# Shaping a nanobody against a YqcC-like protein

The target is a YqcC-like domain-containing protein from Gammaproteobacteria.

Target sequence: MTLHDSVRDRLRAIEALLRETEHWQETAPDSSAFASDKPFCLDTLEPLEWLQWVLIPRMHQLLESGQPLPQNFAVAPYYEMALDQAHPVRESMLAELLLLDALFAGEQA

Starting nanobody, numbered sequentially rather than by an antibody scheme: QLQLVESGGGLVQAGGSMRLSCAASRNIDSYLVGWHRQAPGKQRELVAKIRLGSTRYADSVKGRFTISRDNTKNTVYLQMNSLKVEDTAVYYCAASGIFESRPYWGQGTQVTVSS

The two are predicted to dock like this:
Amino acid sequence: MTLHDSVRDRLRAIEALLRETEHWQETAPDSSAFASDKPFCLDTLEPLEWLQWVLIPRMHQLLESGQPLPQNFAVAPYYEMALDQAHPVRESMLAELLLLDALFAGEQA
Amino acid sequence: QLQLVESGGGLVQAGGSMRLSCAASRNIDSYLVGWHRQAPGKQRELVAKIRLGSTRYADSVKGRFTISRDNTKNTVYLQMNSLKVEDTAVYYCAASGIFESRPYWGQGTQVTVSS
Repeated sequence: MTLHDSVRDRLRAIEALLRETEHWQETAPDSSAFASDKPFCLDTLEPLEWLQWVLIPRMHQLLESGQPLPQNFAVAPYYEMALDQAHPVRESMLAELLLLDALFAGEQA
Repeated sequence: QLQLVESGGGLVQAGGSMRLSCAASRNIDSYLVGWHRQAPGKQRELVAKIRLGSTRYADSVKGRFTISRDNTKNTVYLQMNSLKVEDTAVYYCAASGIFESRPYWGQGTQVTVSS
């Protein structure tokens, strides 16, 4: 299994978790949420919305283009602070995000 | 690199108020910022966190502490009211950015609440 296949599998698992926990939105947020002048719309999207509407599509685009995956990729540390300790999906989502991050830790560093 | 400097700590009488500041060396609009504290012999614990659009608090400080942000000054504040001796700790500011493998931490500011 290639690195790209492993990344794709992690993105699909994250999508599945969002769907199973009813956090996958069928309609995009208002267009104003994507008009942010801040990096990556983190100021206008809720943390789980950001996974669905920014992270997952951008990563699939990189995978489909065949371009090298980014080095120093890490999203789990942000979500450790962003998801409340009582959040029902916190532990499951952090586990998936840690698996995704681990694919980018690379022995080639 | 991002540097965080806490200020505003000191000695305060129980029932009193104090405001802590966390000044960032550059823009932190896209960062999740939190105040943590560590009392002697205890583990560091989250007190409050702020992201644009939401704030969250530990149960022990709800109704007494307020976190706020002034993006024009790259500064996050912790307003602490109705202080208790149990609030005595070193208070740390932390900032976590997406795609960054570790949060940035300040050096801390001491808050001592006397009875």

Every structure and outcome described here is a computed prediction, not a measurement.

## 1. L32P

L32, in the binder's CDR1, lies against target residues Y78, M81 and A82. With proline in its place, the mutant scores far below the starting design, which remains the parent. No reliable binding pose emerges. Proline probably removes useful nonpolar contact with this target helix, and it may also distort the binder's backbone.

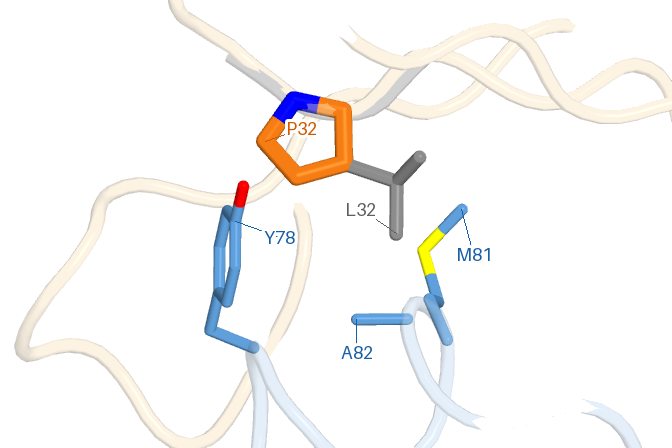
L32P laid onto the parent's pose, with the old side chain in gray, the new one in orange and target Y78, M81 and A82 in blue. Here and below, any dashes link polar atoms that lie close in one sampled model; the text counts only contacts that most of the models share.

## 2. L52G

Glycine replaces a CDR2 leucine that rests on target D43. The mutant ranks higher and becomes the parent. G52 only grazes D43, which suggests that a bulky nonpolar group is a poor neighbor for this carboxylate. Glycine's backbone freedom may also help the loop settle.

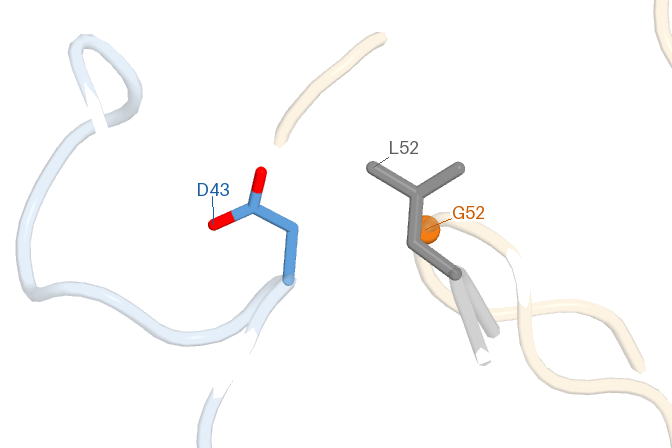
L52G beside target D43.

## 3. K49S

Binder K49, in CDR2, hydrogen-bonds to the backbone of target M81 and A82 and forms a salt bridge with D84. The serine mutant ranks far lower, so lysine stays. S49 keeps the bond to M81 but loses those to A82 and D84. Lysine's reach and charge probably suit this helix end, where backbone carbonyls lie near an acidic side chain.

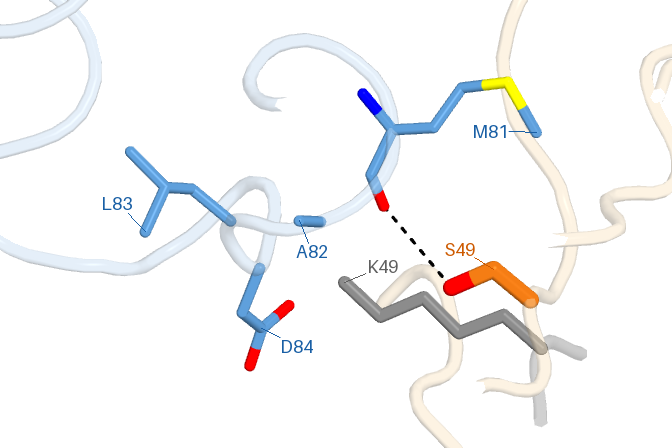
K49S with target M81, A82, L83 and D84.

## 4. S54R/P103I

Neither S54 in the binder's CDR2 nor P103 in its CDR3 touches the target consistently. With arginine and isoleucine at these positions, the mutant scores above the parent, and both changes are carried forward.

R54 pairs with target E46 and hydrogen-bonds to the backbone of T44, while I103 covers target P77, E80 and M81. Binder A94 now meets target M81 and binder S96 bonds to the backbone of target Y78, although binder D29 eases away from target K38. Both changes plausibly extend the interface, but their contributions cannot be separated.

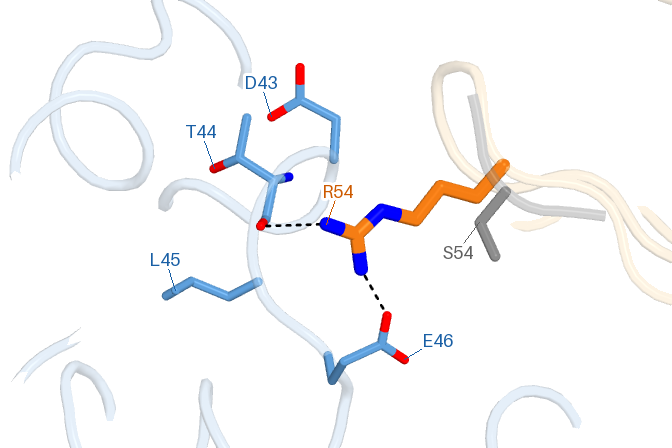
S54R with target D43, T44, L45 and E46.

## 5. F99V

F99 in CDR3 sits among target F40, W50, F73 and V75, and its backbone hydrogen-bonds to that of target A74. With valine here, the mutant scores below the parent and is set aside. V99 reaches only F40, the backbone bond disappears, and binder I98 loses V75. A short, branched side chain seems unable to span this largely aromatic pocket.

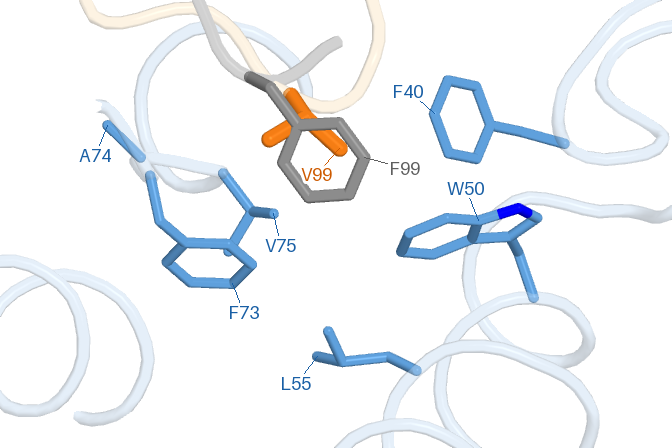
F99V among target F40, W50, F73, A74 and V75.

## 6. K49M/F99L

Methionine replaces the binder lysine that engages target M81, A82 and D84, and leucine replaces the phenylalanine in the aromatic pocket. This mutant ranks far lower, and neither change is kept.

M49 leans on target A82 without lysine's polar bonds. L99 holds target F40, F73 and the A74 backbone but loses W50 and V75. New contacts from binder R51 to target L42, and from binder R56 to target A82 and D84, evidently do not compensate. The missing charge, the missing ring or both could be responsible.

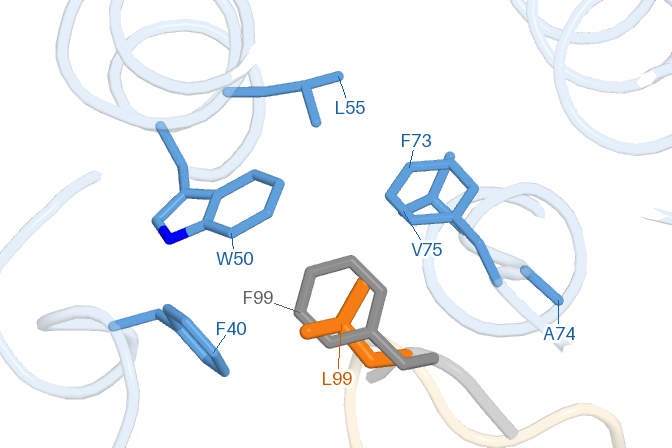
F99L among target F40, W50, F73, A74 and V75.

## 7. S96A/I98L

In CDR3, S96 touches target Y78 and hydrogen-bonds to its backbone, while I98 nestles among target F40, L42, W50, V75 and Y78. Changing them to alanine and leucine gives a mutant that ranks higher and takes over as parent.

A96 gives up the hydrogen bond and rests on target Y78 and M81. L98 has the same partners as isoleucine, so the contacts alone do not explain the gain. Alanine may suit the nonpolar surroundings, or leucine's branching may fit more comfortably.

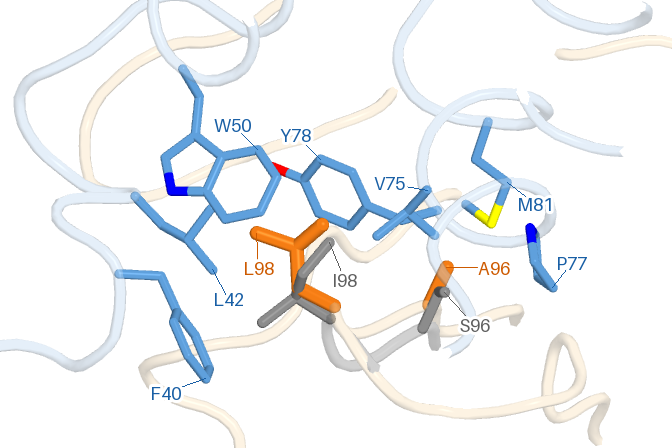
S96A/I98L with target F40, L42, W50, V75, Y78 and M81.

## 8. F99I/S101I

Isoleucine replaces both binder F99, in the aromatic pocket, and binder S101, which only brushes target A74 and P77. The mutant scores far below the parent and is dropped.

I99 retains target F40, W50, F73 and the A74 backbone bond, but both it and binder L98 lose target V75. I101 finds target N72, and binder E100 gains a backbone bond to A74. Incomplete filling of the pocket is a likely cause, though a penalty from S101I cannot be excluded.

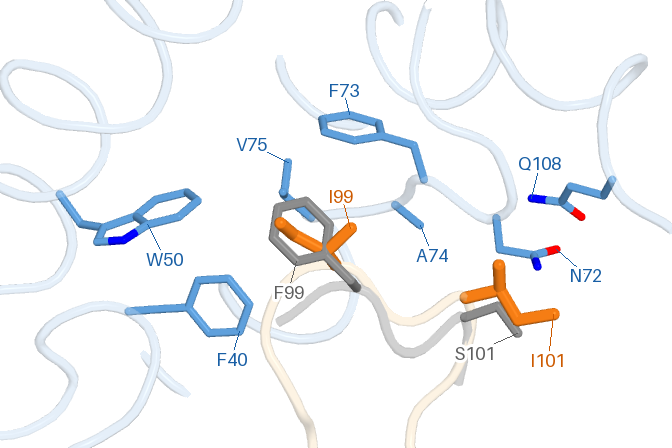
F99I/S101I with target F40, W50, N72, F73, A74 and V75.

## 9. L98W

Binder L98, surrounded by target F40, L42, W50, V75 and Y78, becomes tryptophan. The result ranks lower, and the parent keeps its leucine. W98 trades target L42 for Y79 while retaining the other partners. The large, rigid ring probably sits differently in the site and matches its shape less well.

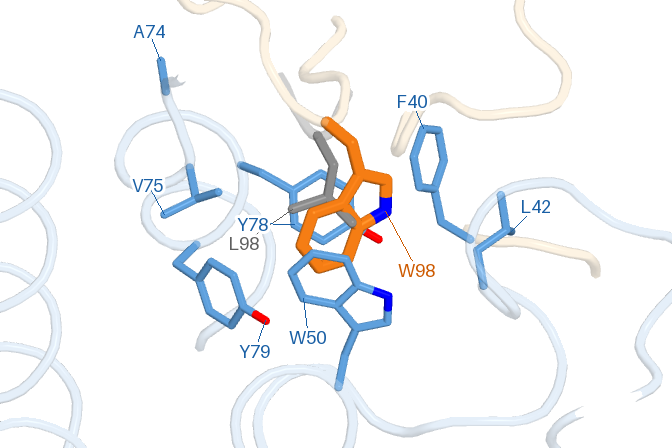
L98W among target F40, L42, W50, V75, Y78 and Y79.

## 10. A96W

Tryptophan replaces binder A96, which lies against target Y78 and M81. This mutant ranks far lower than the parent and is discarded. W96 touches the same residues, and binder E100 gains a backbone bond to target A74. However, binder A94 loses target M81, and binder I103 loses target P77 and E80. The added bulk appears to lever its neighbors off the helix.

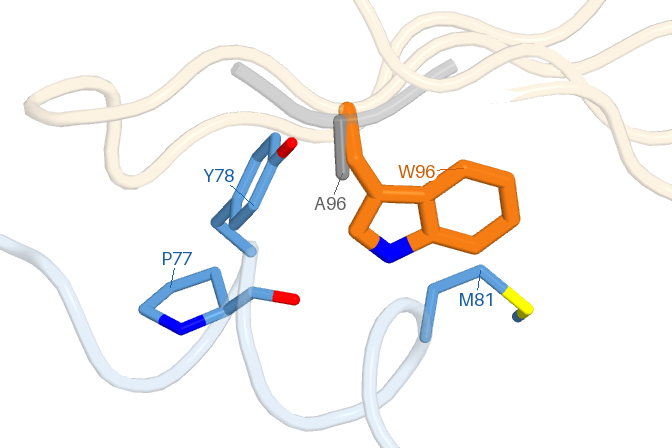
A96W against target P77, Y78 and M81.

## 11. S30R

S30 in CDR1 touches target P39. With arginine here, the mutant scores above the parent and replaces it. R30 keeps P39 and extends to target F40, while binder A96 slips off target Y78. No new salt bridge appears, so the benefit probably comes from laying a long side chain along the proline and the aromatic ring.

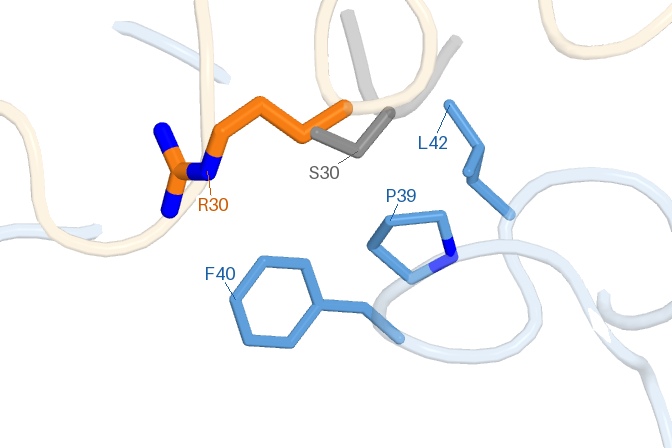
S30R with target P39, F40 and L42.

## 12. D29I

Binder D29, which in this parent only skims target K38, P39 and L42, changes to isoleucine. The mutant ranks about level with the parent, and aspartate stays. I29 makes closer contact with K38 and P39. That packing may merely offset the loss of a negative charge near the lysine, or this position may matter little.

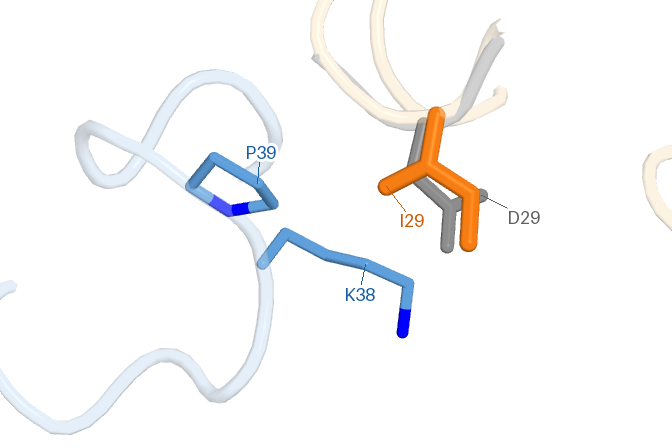
D29I beside target K38 and P39.

## 13. R30Q/A96V

Glutamine replaces binder R30, which lies along target P39 and F40, and valine replaces binder A96, which touches target M81. The mutant scores far below the parent, so both changes are rejected.

Q30 keeps only P39. V96 contacts target P77 and Y78 as well as M81, and binder R54 loses a hydrogen bond to the backbone of target D43. Uncovering F40 and crowding the helix are both plausible costs, and this pairing does not distinguish them.

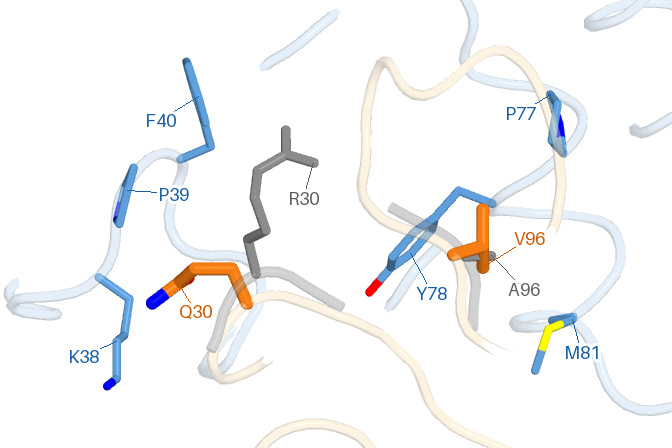
R30Q/A96V with target P39, F40, P77, Y78 and M81.

## 14. A96F/F99L

Binder A96, next to target M81, becomes phenylalanine, while binder F99, among target F40, W50, F73 and V75, becomes leucine. The combination ranks far lower and is not retained. Its pose is too uncertain for contacts to be assigned. Earlier mutants suggest too much bulk at position 96 and too little at 99.

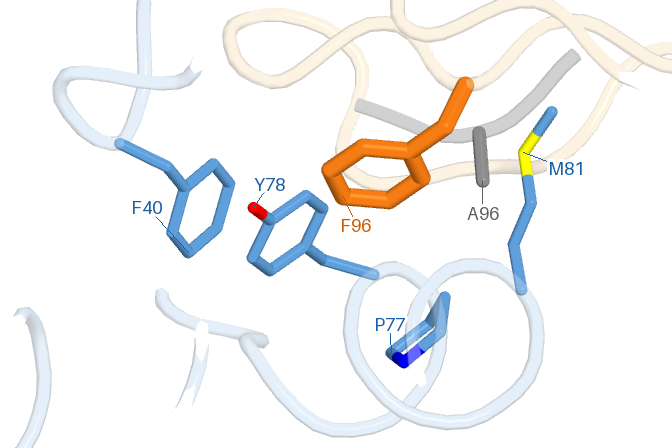
A96F with target F40, P77, Y78 and M81.

## 15. G52E/E100I

Binder G52 makes only glancing contact with target L42 and D43, as does binder E100 with target A74 and P77. With glutamate and isoleucine in their places, the mutant scores below the parent, which stands.

I100 remains peripheral, whereas E52 presses on target K38 and D43. Binder R51 loses its salt bridge to target E46 and its contact with P47, hydrogen-bonding to Y78 instead. Binder R30 loses target F40, and binder L98 gains target L42. An acidic side chain beside D43 may unsettle CDR2, although E100I could also contribute.

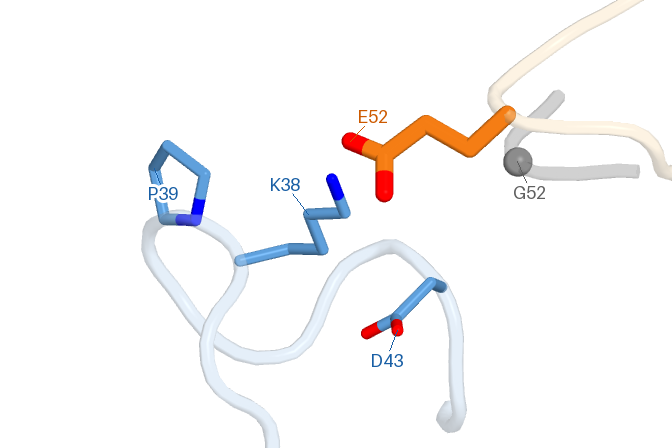
G52E with target K38, P39 and D43.

## 16. A94R/I103L

Arginine replaces binder A94, which touches target M81, and leucine replaces binder I103, which covers target P77, E80 and M81. The mutant ranks far lower, and neither change survives.

R94 keeps M81 and forms a salt bridge with E80, but L103 holds only P77. Binder R30 loses target F40, while binder R54, A96 and L98 add packing against target E46, Y78 and L42, respectively. Arginine may crowd position 103, or leucine may fit the helix poorly. In either case, the new salt bridge does not rescue the design.

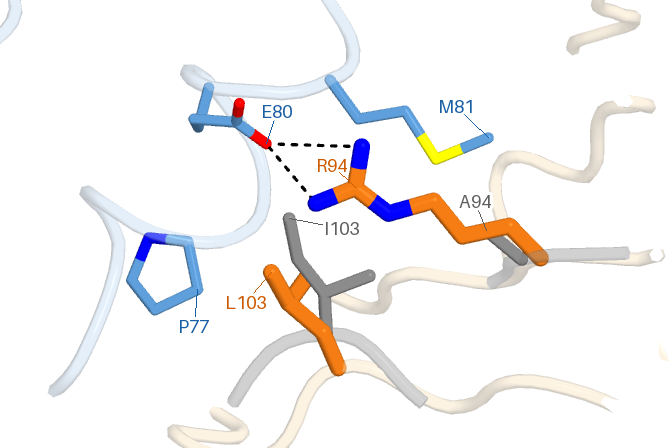
A94R/I103L against target P77, E80 and M81.

## 17. L98I

Binder L98, now touching target F40, W50, V75 and Y78, returns to the original isoleucine. This mutant scores below the parent, so leucine is kept.

I98 adds target L42 and binder A96 regains Y78, but binder F99 loses W50 and binder R54 loses its bond to the target D43 backbone. Branching close to the backbone may disturb the seating of F99. The reversal shows a preference for leucine in this background, and it suggests that I98L contributes to the gain in mutant 7.

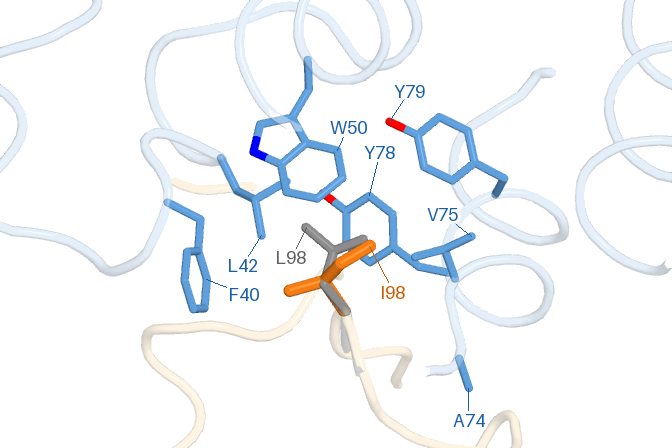
L98I among target F40, L42, W50, V75 and Y78.

## The final design

The best design is mutant 11, which carries S30R/L52G/S54R/S96A/I98L/P103I. It ranks far higher than the starting nanobody, and its interface is predicted with confidence.

Final sequence: QLQLVESGGGLVQAGGSMRLSCAASRNIDRYLVGWHRQAPGKQRELVAKIRGGRTRYADSVKGRFTISRDNTKNTVYLQMNSLKVEDTAVYYCAAAGLFESRIYWGQGTQVTVSS

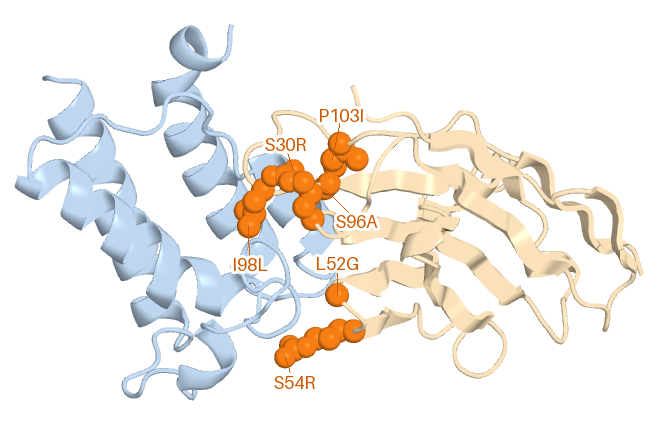
The final complex, with the target in pale blue, the binder in pale orange and the side chains that differ from the start as orange spheres.

## What this target wants from a binder

At the nonpolar site formed by target F40, W50, F73, V75 and Y78, the predictions favor leucine at binder position 98 and phenylalanine at 99, whose backbone pairs with target A74. Isoleucine or tryptophan at 98 ranks lower, as does every mutant with an aliphatic residue at 99. Arginine at binder position 30 extends the contact over target P39 and F40.

Along the target helix from P77 to A82, the favored surface combines binder L32 and I103 with small residues at 94 and 96. Proline at 32 and bulk at 96 are best avoided. The case against a large residue at 94 rests on a paired change.

Around the target's acidic loops, the predictions favor long, positive side chains. Binder K49 and R56 meet target D84, while binder R51 and R54 meet target E46, and all but R56 also bond to the target's backbone. Of these, K49 has the most direct support, since both mutants lacking it rank far lower. Beside target D43, glycine is preferred at binder position 52. Across the interface, added contacts alone do not ensure better predicted binding, and changes that displace well-seated neighbors tend to rank lower.